# A nanobody on the sheet of an Aciduliprofundum exosome subunit

The starting design is a 117-residue nanobody lying across the β-strands of an exosome subunit from Aciduliprofundum. All structures here are computed, and every shift in binding is a prediction, not a measurement.

Target: MIKYIYFRCFAHATEDIDKVRKAFKFITQKDNFKEREEKGYYGNKIIILETKITKKNEVVEFWRRMKDYGIVDEILPMLDEIVDEQGMLYLRFDKQQAYLEKLALTIHGDSIAMHAKLESYPMKKGKAISNFKKFVEEI

Starting binder: EVQLVESGGGLVQPGGSLRLSCAASGGPLRHFYIGWFRQAPGKEREFVAAIDGSSGITAYADSVKGRFTISADNSKNTAYLQMNSLKPEDTAVYYCAKGAGEFAEDWGQGTLVTVSS

The predicted pose of the binder on its target:
């Protein structure tokens, strides 16, 4: 039903990297995520955190957790807006709330960004959405 | 899969400018981190610049900082790389991709930039 889940987050030079790491671990439940240092527009340091969930049991566990926290209920009426024509589902989680161990969706760009590849055969947005609804109902 | 198509490459003299485009289809650019990479003959592909389509946060390799500017126009679903003060060592095939790190995917076909007198 879901091929993978990808996560990405930035830590700016003015942020406490350990707090950003804690927030990222809380959302992703991954300890072994990748970190990479780059330079920003003004030459400031930016650290990019990334991870991907590909194991079926971990994908199921992530979405059960989203269901338990009420995130699934929050996104179900919005699926047509947050799923693209290729079956990619997009969410963003608030970094501050995640540091405080709370799952909160946000529209802010500076967030913990997530996308999940929804499967369908043939690949159609409507079919992918229908399959996702069935998946989250059954878990 | 997001489809990415690069354009805008060409021949330019040292000190000149070019603007590359990375047009995206199959998904809205505002959700992606779009990276530009380049590969010179006989060298490994290297990171050039990246932008997060939603936040506008940018990142640059040290070799291009101050000379290159990455931007995005979400209404046109296109990312741009403005390259100023071009040098012969900027000669390469330039690629865009979804992502900017180890997980970069959906690579374009590339556009050739040649900086030569």
């Amino acid at each position: 039903m879901i091929k993978y889940i990808y996560f990405r987050c930035f830590a700016h030079a003015t942020e406490d990297i350990d707090k950003v790491r804690k927030a990222f671990k809380f959302i992703t439940q991954k300890d072994n995520f990748k970190e990479r240092e780059e330079k920003g527009y003004y030459g400031n340091k930016i650290i990019i955190l990334e991870t991907k969930i590909t194991k079926k049991n971990e994908v199921v566990e992530f979405w059960r957790r989203m269901k338990d926290y009420g995130i699934v209920d929050e996104i179900l009426p919005m699926l047509d807006e947050i799923v693209d024509e290729q079956g990619m589902l997009y969410l963003r989680f608030d970094k501050q709330q995640a540091y405080l161990e709370k799952l909160a969706l946000t529209i802010h760009g500076d967030s913990i960004a997530m996308h999940a590849k929804l499967e369908s055969y043939p690949m159609k947005k409507g079919k992918a959405i229908s399959n996702f609804k069935k998946f989250v109902e059954e878990i | 899969e997001v489809q990415l198509v690069e354009s805008g490459g060409g021949l330019v003299q040292p000190g000149g400018s070019l603007r590359l485009s990375c047009a995206a289809s199959g998904g809205p650019l505002r959700h992606f981190y779009i990276g530009w990479f380049r590969q010179a003959p006989g060298k490994e592909r290297e990171f050039v610049a990246a932008i997060d389509g939603s936040s506008g946060i940018t990142a640059y390799a040290d070799s291009v900082k101050g000379r290159f500017t990455i931007s995005a126009d979400n209404s046109k679903n296109t990312a741009y790389l403005q390259m100023n003060s071009l040098k012969p060592e900027d000669t390469a095939v330039y690629y865009c991709a979804k992502g900017a790190g180890e997980f970069a995917e959906d690579w374009g076909q590339g556009t050739l930039v040649t900086v030569s007198s």

Numbering runs sequentially along each chain, without an antibody scheme. The binder's CDR1 rests on target R8, F10 and Y90, CDR2 reaches toward R92 and the G109 loop, and CDR3 covers Y6, K34 and E50 through K52. The framework meets the target around K39. Each candidate changes the binder and is compared with the incumbent, the best design so far.

## The flanks of CDR2 and CDR3

With E105L, predicted binding deteriorates. The glutamate only grazes target Y4, K52 and H115, yet with leucine the binder finds no reliable pose. A negative charge near K52 may matter even at a distance.

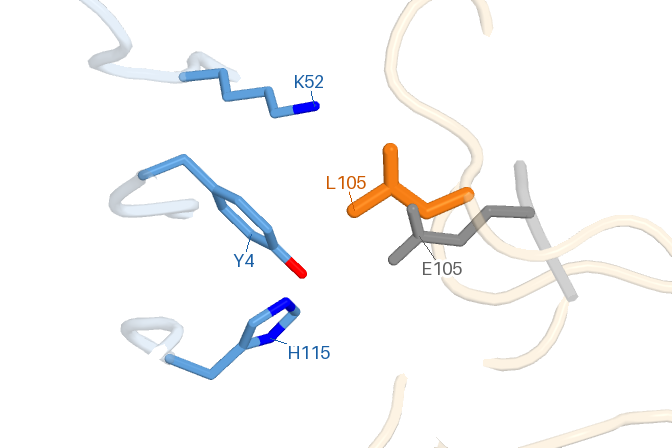
E105L beside target Y4, K52 and H115, with the old side chain gray, the new one orange and target residues blue. These views use one predicted model apiece and draw its polar contacts as dashes; only those that persist from model to model count as bonds in the text.

When S54I and S55T go in together, predicted affinity falls. S54 skims target R92 and G109, while S55 rests on G109. The candidate has no dependable pose. Both replacements branch near the backbone and could crowd this turn, but their effects can't be separated.

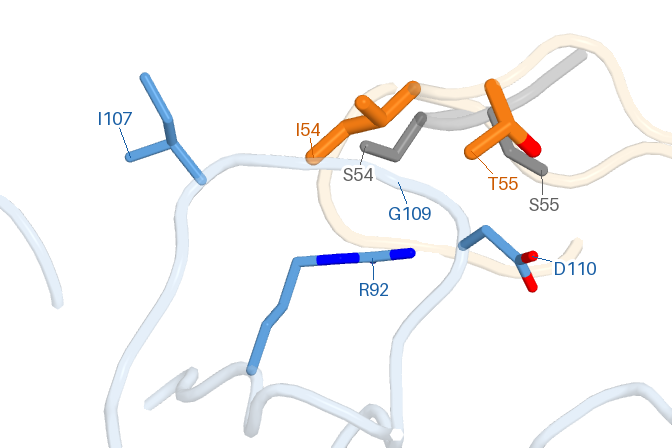
S54I and S55T near target R92, G109 and D110.

F103V leaves the modelled hold looser. The phenylalanine spreads over target Y6, K34, E50, T51 and K52. Valine is probably too short to cover that patch, and the placement becomes uncertain.

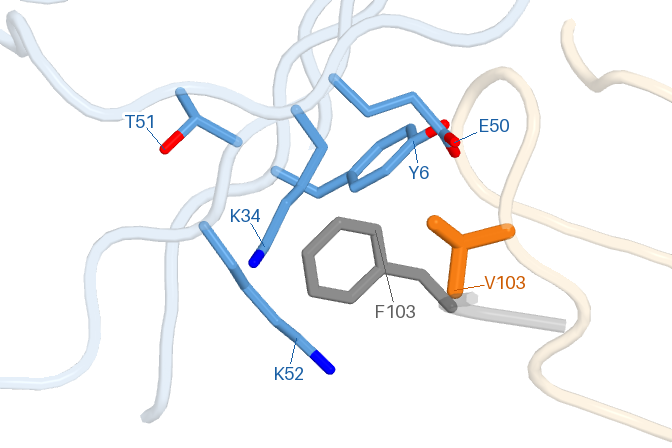
F103V laid onto the earlier pose, with target Y6, K34 and E50 through K52.

A59S with F103W reduces predicted engagement. This puts a hydroxyl where alanine meets target E38 and a larger ring at the Y6 patch. No convincing pose emerges, and either change could be responsible.

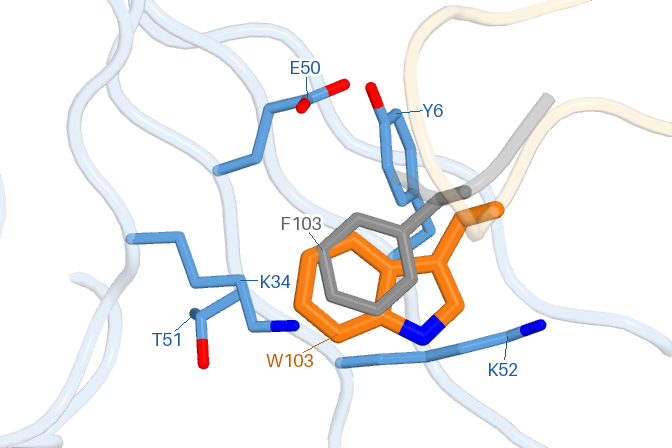
F103W among target Y6, K34 and E50 through K52.

## CDR1 and the middle of the sheet

I read H31S as a predicted loss. Histidine leans against target Y90, and serine offers that ring much less surface. That may be why the binder no longer settles clearly.

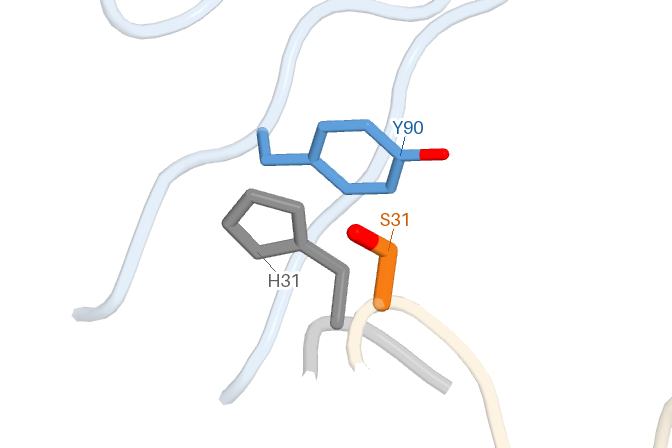
H31S next to target Y90.

The computed outcome of G27Q with D52F is weaker binding. G27 just brushes target D84, whereas D52 forms salt bridges with R8 and R92 and touches F10. The new pose is unresolved. I suspect the lost charge, though this pair doesn't isolate it.

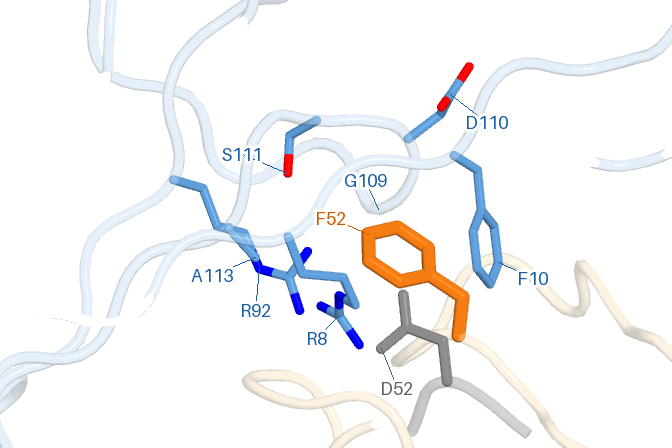
D52F near target R8, F10 and R92.

With Y33A, predicted binding improves greatly. Tyrosine sits against target R8, F10 and I48, and alanine keeps R8 and F10. Binder A50 now reaches F10, S54 hydrogen-bonds to R8, and the R30 backbone bonds to R92. In exchange, binder F32 leaves Y90 and D52 loses its bridge to R92.

The tyrosine seems to have been propping the surfaces apart, so a smaller residue lets its neighbours engage. This candidate becomes the incumbent.

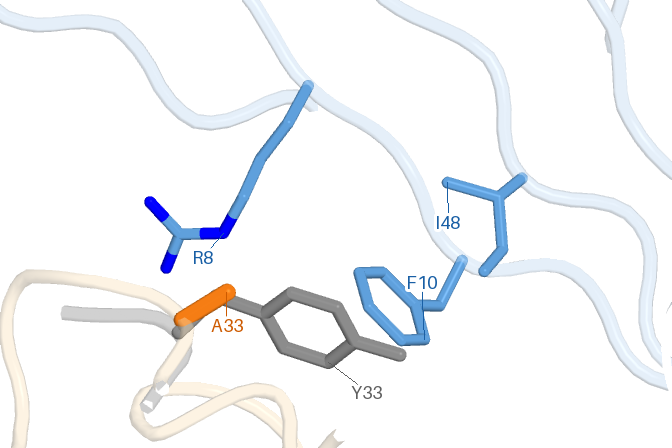
Y33A over target R8, F10 and I48.

## Around target R36 and R8

When G101E goes in, predicted affinity holds. Glycine hardly meets target R36 and E50. Glutamate lies against R36 and bonds to E50 through its backbone, but also approaches the like-charged E38. Binder E102 swaps its salt bridge from K34 to R36. The gains and costs appear to cancel, and the incumbent stays.

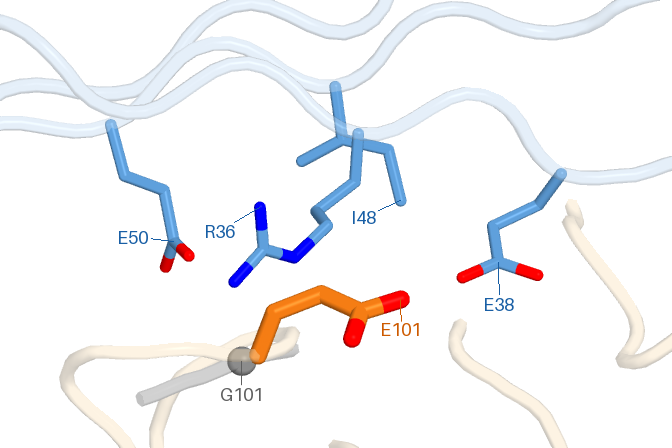
G101E among target R36, E38 and E50.

D52R leaves the modelled hold far looser. The aspartate pairs with target R8 and touches F10, while the arginine version has no trustworthy pose. A long, positive side chain facing R8 probably brings both repulsion and crowding.

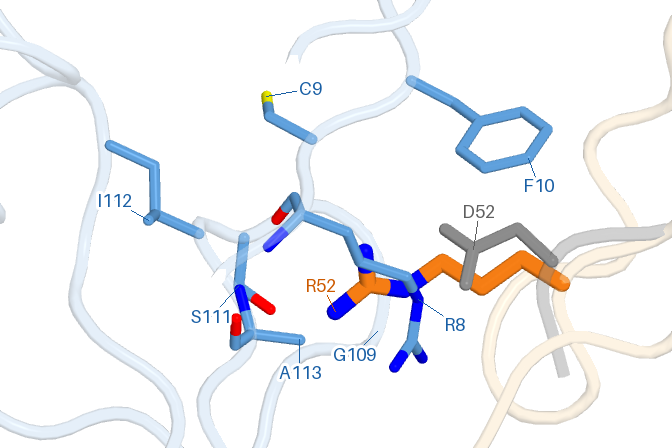
D52R laid onto the earlier pose, near target R8, F10 and G109.

S54L gives predicted engagement comparable to the incumbent's, and isn't kept. Leucine gives up serine's hydrogen bonds to target R8 and the G109 backbone but still lies against R92 and G109. Binder D52 regains its bridge to R92, which may compensate.

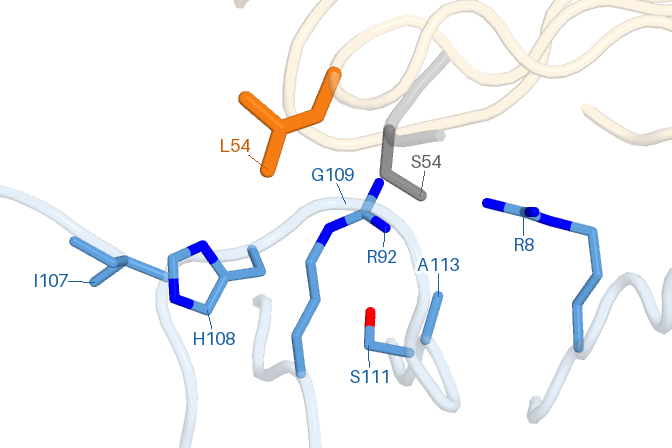
S54L beside target R8, R92 and G109.

## CDR3 and the Y6 patch

I read F103P as a large predicted loss. The ring's contacts across the target's Y6 patch disappear, and proline makes no lasting contact in their place. Binder E105 also loses its hydrogen bond to target Y4. As with valine, the likely problem is missing surface, perhaps compounded by a constrained backbone.

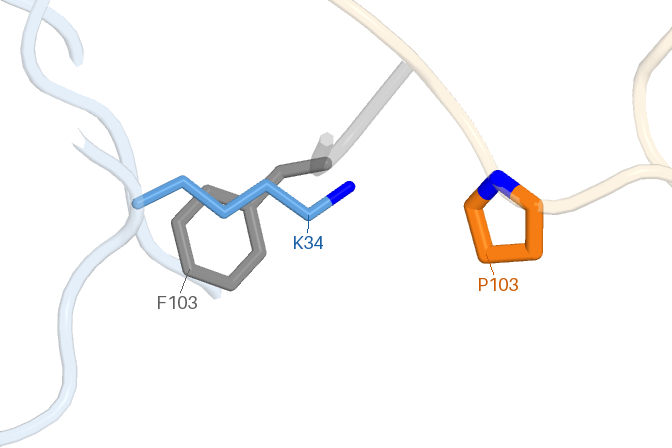
F103P near target K34, with the old binder laid onto the new pose.

The computed outcome of H31F with F103Y is no real difference. Tyrosine covers the same patch as phenylalanine. F31 keeps target Y90 and adds I82, but lacks the backbone bond to R8 that H31 makes in the incumbent. The rings appear tolerated together, and neither is carried forward.

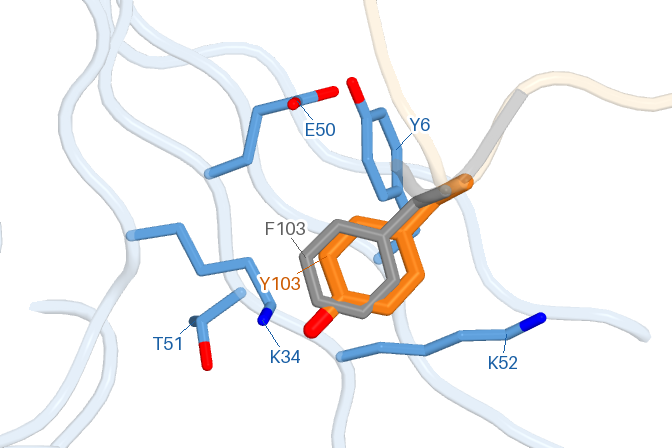
F103Y against target Y6, K34 and E50 through K52.

With A100G and F103W, predicted binding deteriorates sharply. Alanine touches target F10 and bonds to R36 through its backbone, and glycine loses both interactions. Tryptophan keeps most of the Y6 patch but misses T51. A floppier loop or an oversized ring could explain the drop.

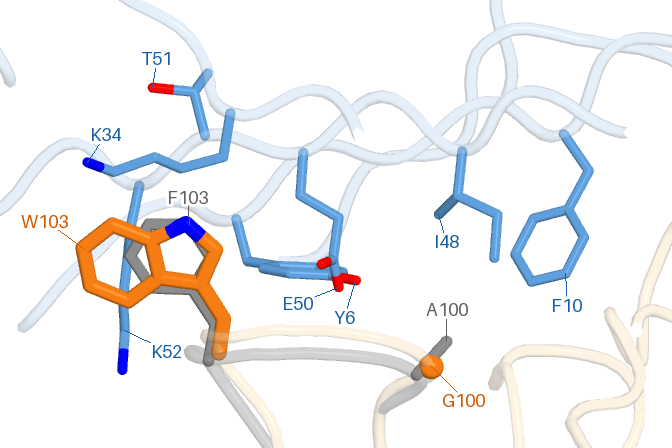
A100G and F103W with target Y6, F10, K34 and I48.

## The polar contacts of CDR2 and CDR3

When S55V and E105L go in together, predicted affinity falls steeply. In this incumbent, S55 shares a backbone hydrogen bond with target G109, while E105 bonds to Y4 and pairs with K52. Leucine can make neither of those side-chain interactions, and the pose becomes unreliable. Valine's share is unknown.

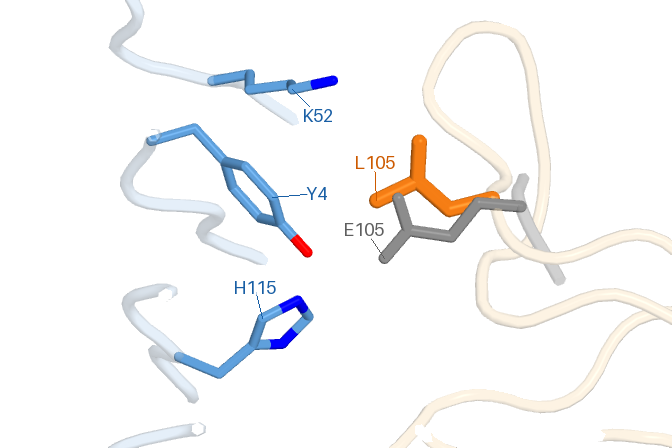
E105L near target Y4, K52 and H115.

A100D leaves the modelled hold much looser. Aspartate forms salt bridges with target R8 and R36, but gives up alanine's contact with F10 and sits near the negative E50. The backbone bonds from binder R30 and H31 also go. New salt bridges don't guarantee a gain: burying a charge here may cost more than they repay.

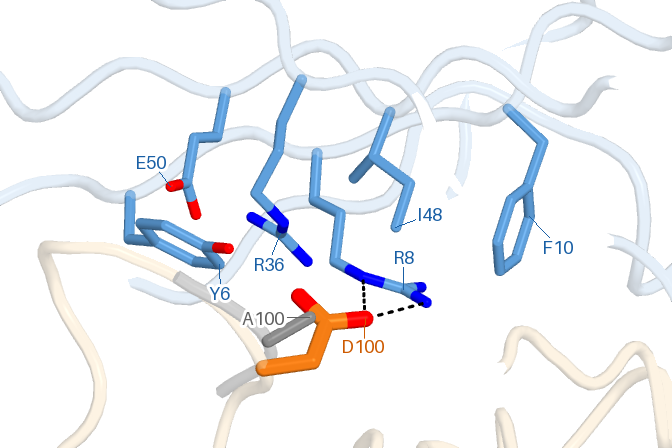
A100D among target R8, F10, R36 and E50.

E102L strongly reduces predicted engagement. Leucine still lies against target K34 but cannot form glutamate's salt bridge. Little else moves, so the charge looks important.

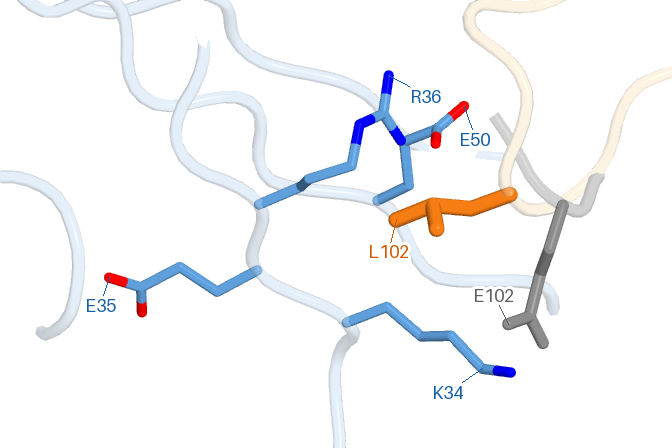
E102L beside target K34 and R36.

## Backbone contacts across the loops

I read S55P as a predicted loss. Proline touches target G109, but the backbone hydrogen bond is gone, and binder S54 loses its bonds to R8 and G109. Proline has no amide hydrogen and restricts the backbone, which plausibly reshapes this turn.

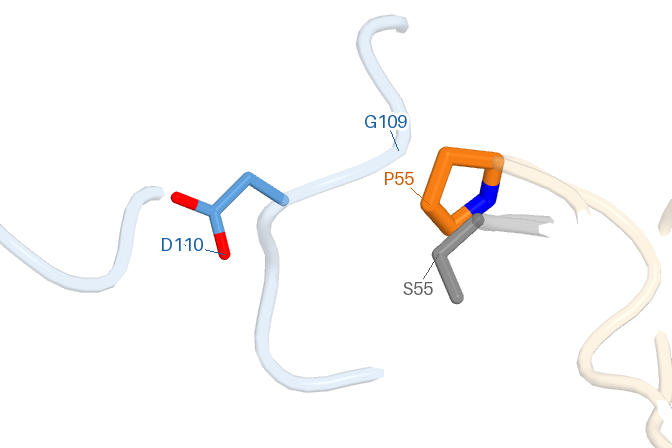
S55P against target G109 and D110.

The computed outcome of H31N with A100P is a gain in binding. Asparagine preserves histidine's contact with target Y90 and its backbone bond to R8. Proline keeps alanine's F10 contact and backbone bond to R36 while also reaching I48 and E50. Binder K98 gains a hydrogen bond to Y90.

Proline may fill space and steady CDR3, although neither change is tested alone. Both are carried forward.

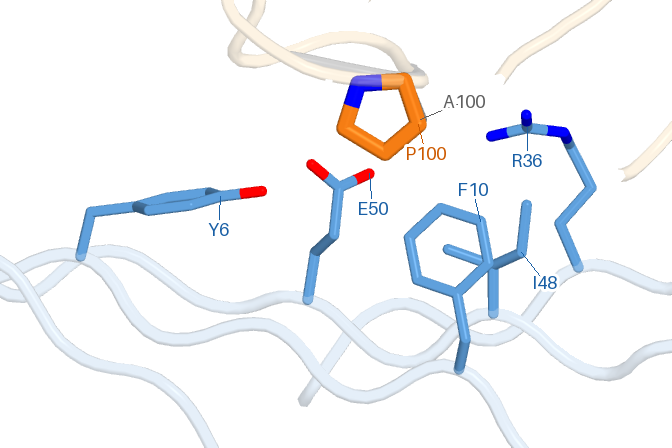
A100P among target F10, R36, I48 and E50.

## What this target wants

The best design overall combines H31N, Y33A and A100P. It has a confidently modelled interface and is predicted to bind far better than the start.

Final binder: EVQLVESGGGLVQPGGSLRLSCAASGGPLRNFAIGWFRQAPGKEREFVAAIDGSSGITAYADSVKGRFTISADNSKNTAYLQMNSLKPEDTAVYYCAKGPGEFAEDWGQGTLVTVSS

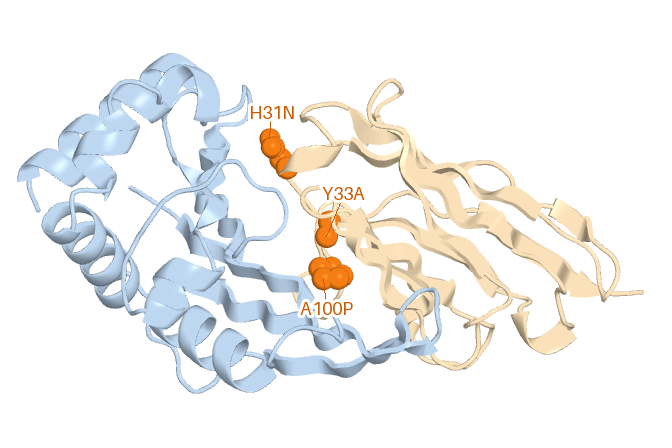
The final complex, with the target pale blue, the binder pale orange and side chains that differ from the start as orange spheres.

The predictions favor compact, nonpolar side chains over the middle of the target's sheet. That means alanine at binder position 33 and, at 100, alanine or proline, the latter tested alongside N31. They also favor acids facing the target's basic residues: D52 at R8, E102 at K34, and E105 near Y4 and K52.

Binder position 103 is best served by a phenylalanine-sized ring on the Y6 patch, and position 31 by enough side chain to meet Y90. Serine at 55 suits the turn against G109, while 54 and 101 show more latitude. The framework contacts around target E38 through Y41 persist but go largely untested.

The computed results argue against tyrosine at binder position 33, arginine at 52, proline at 55, aspartate at 100, leucine at 102 or 105, and small residues at 103.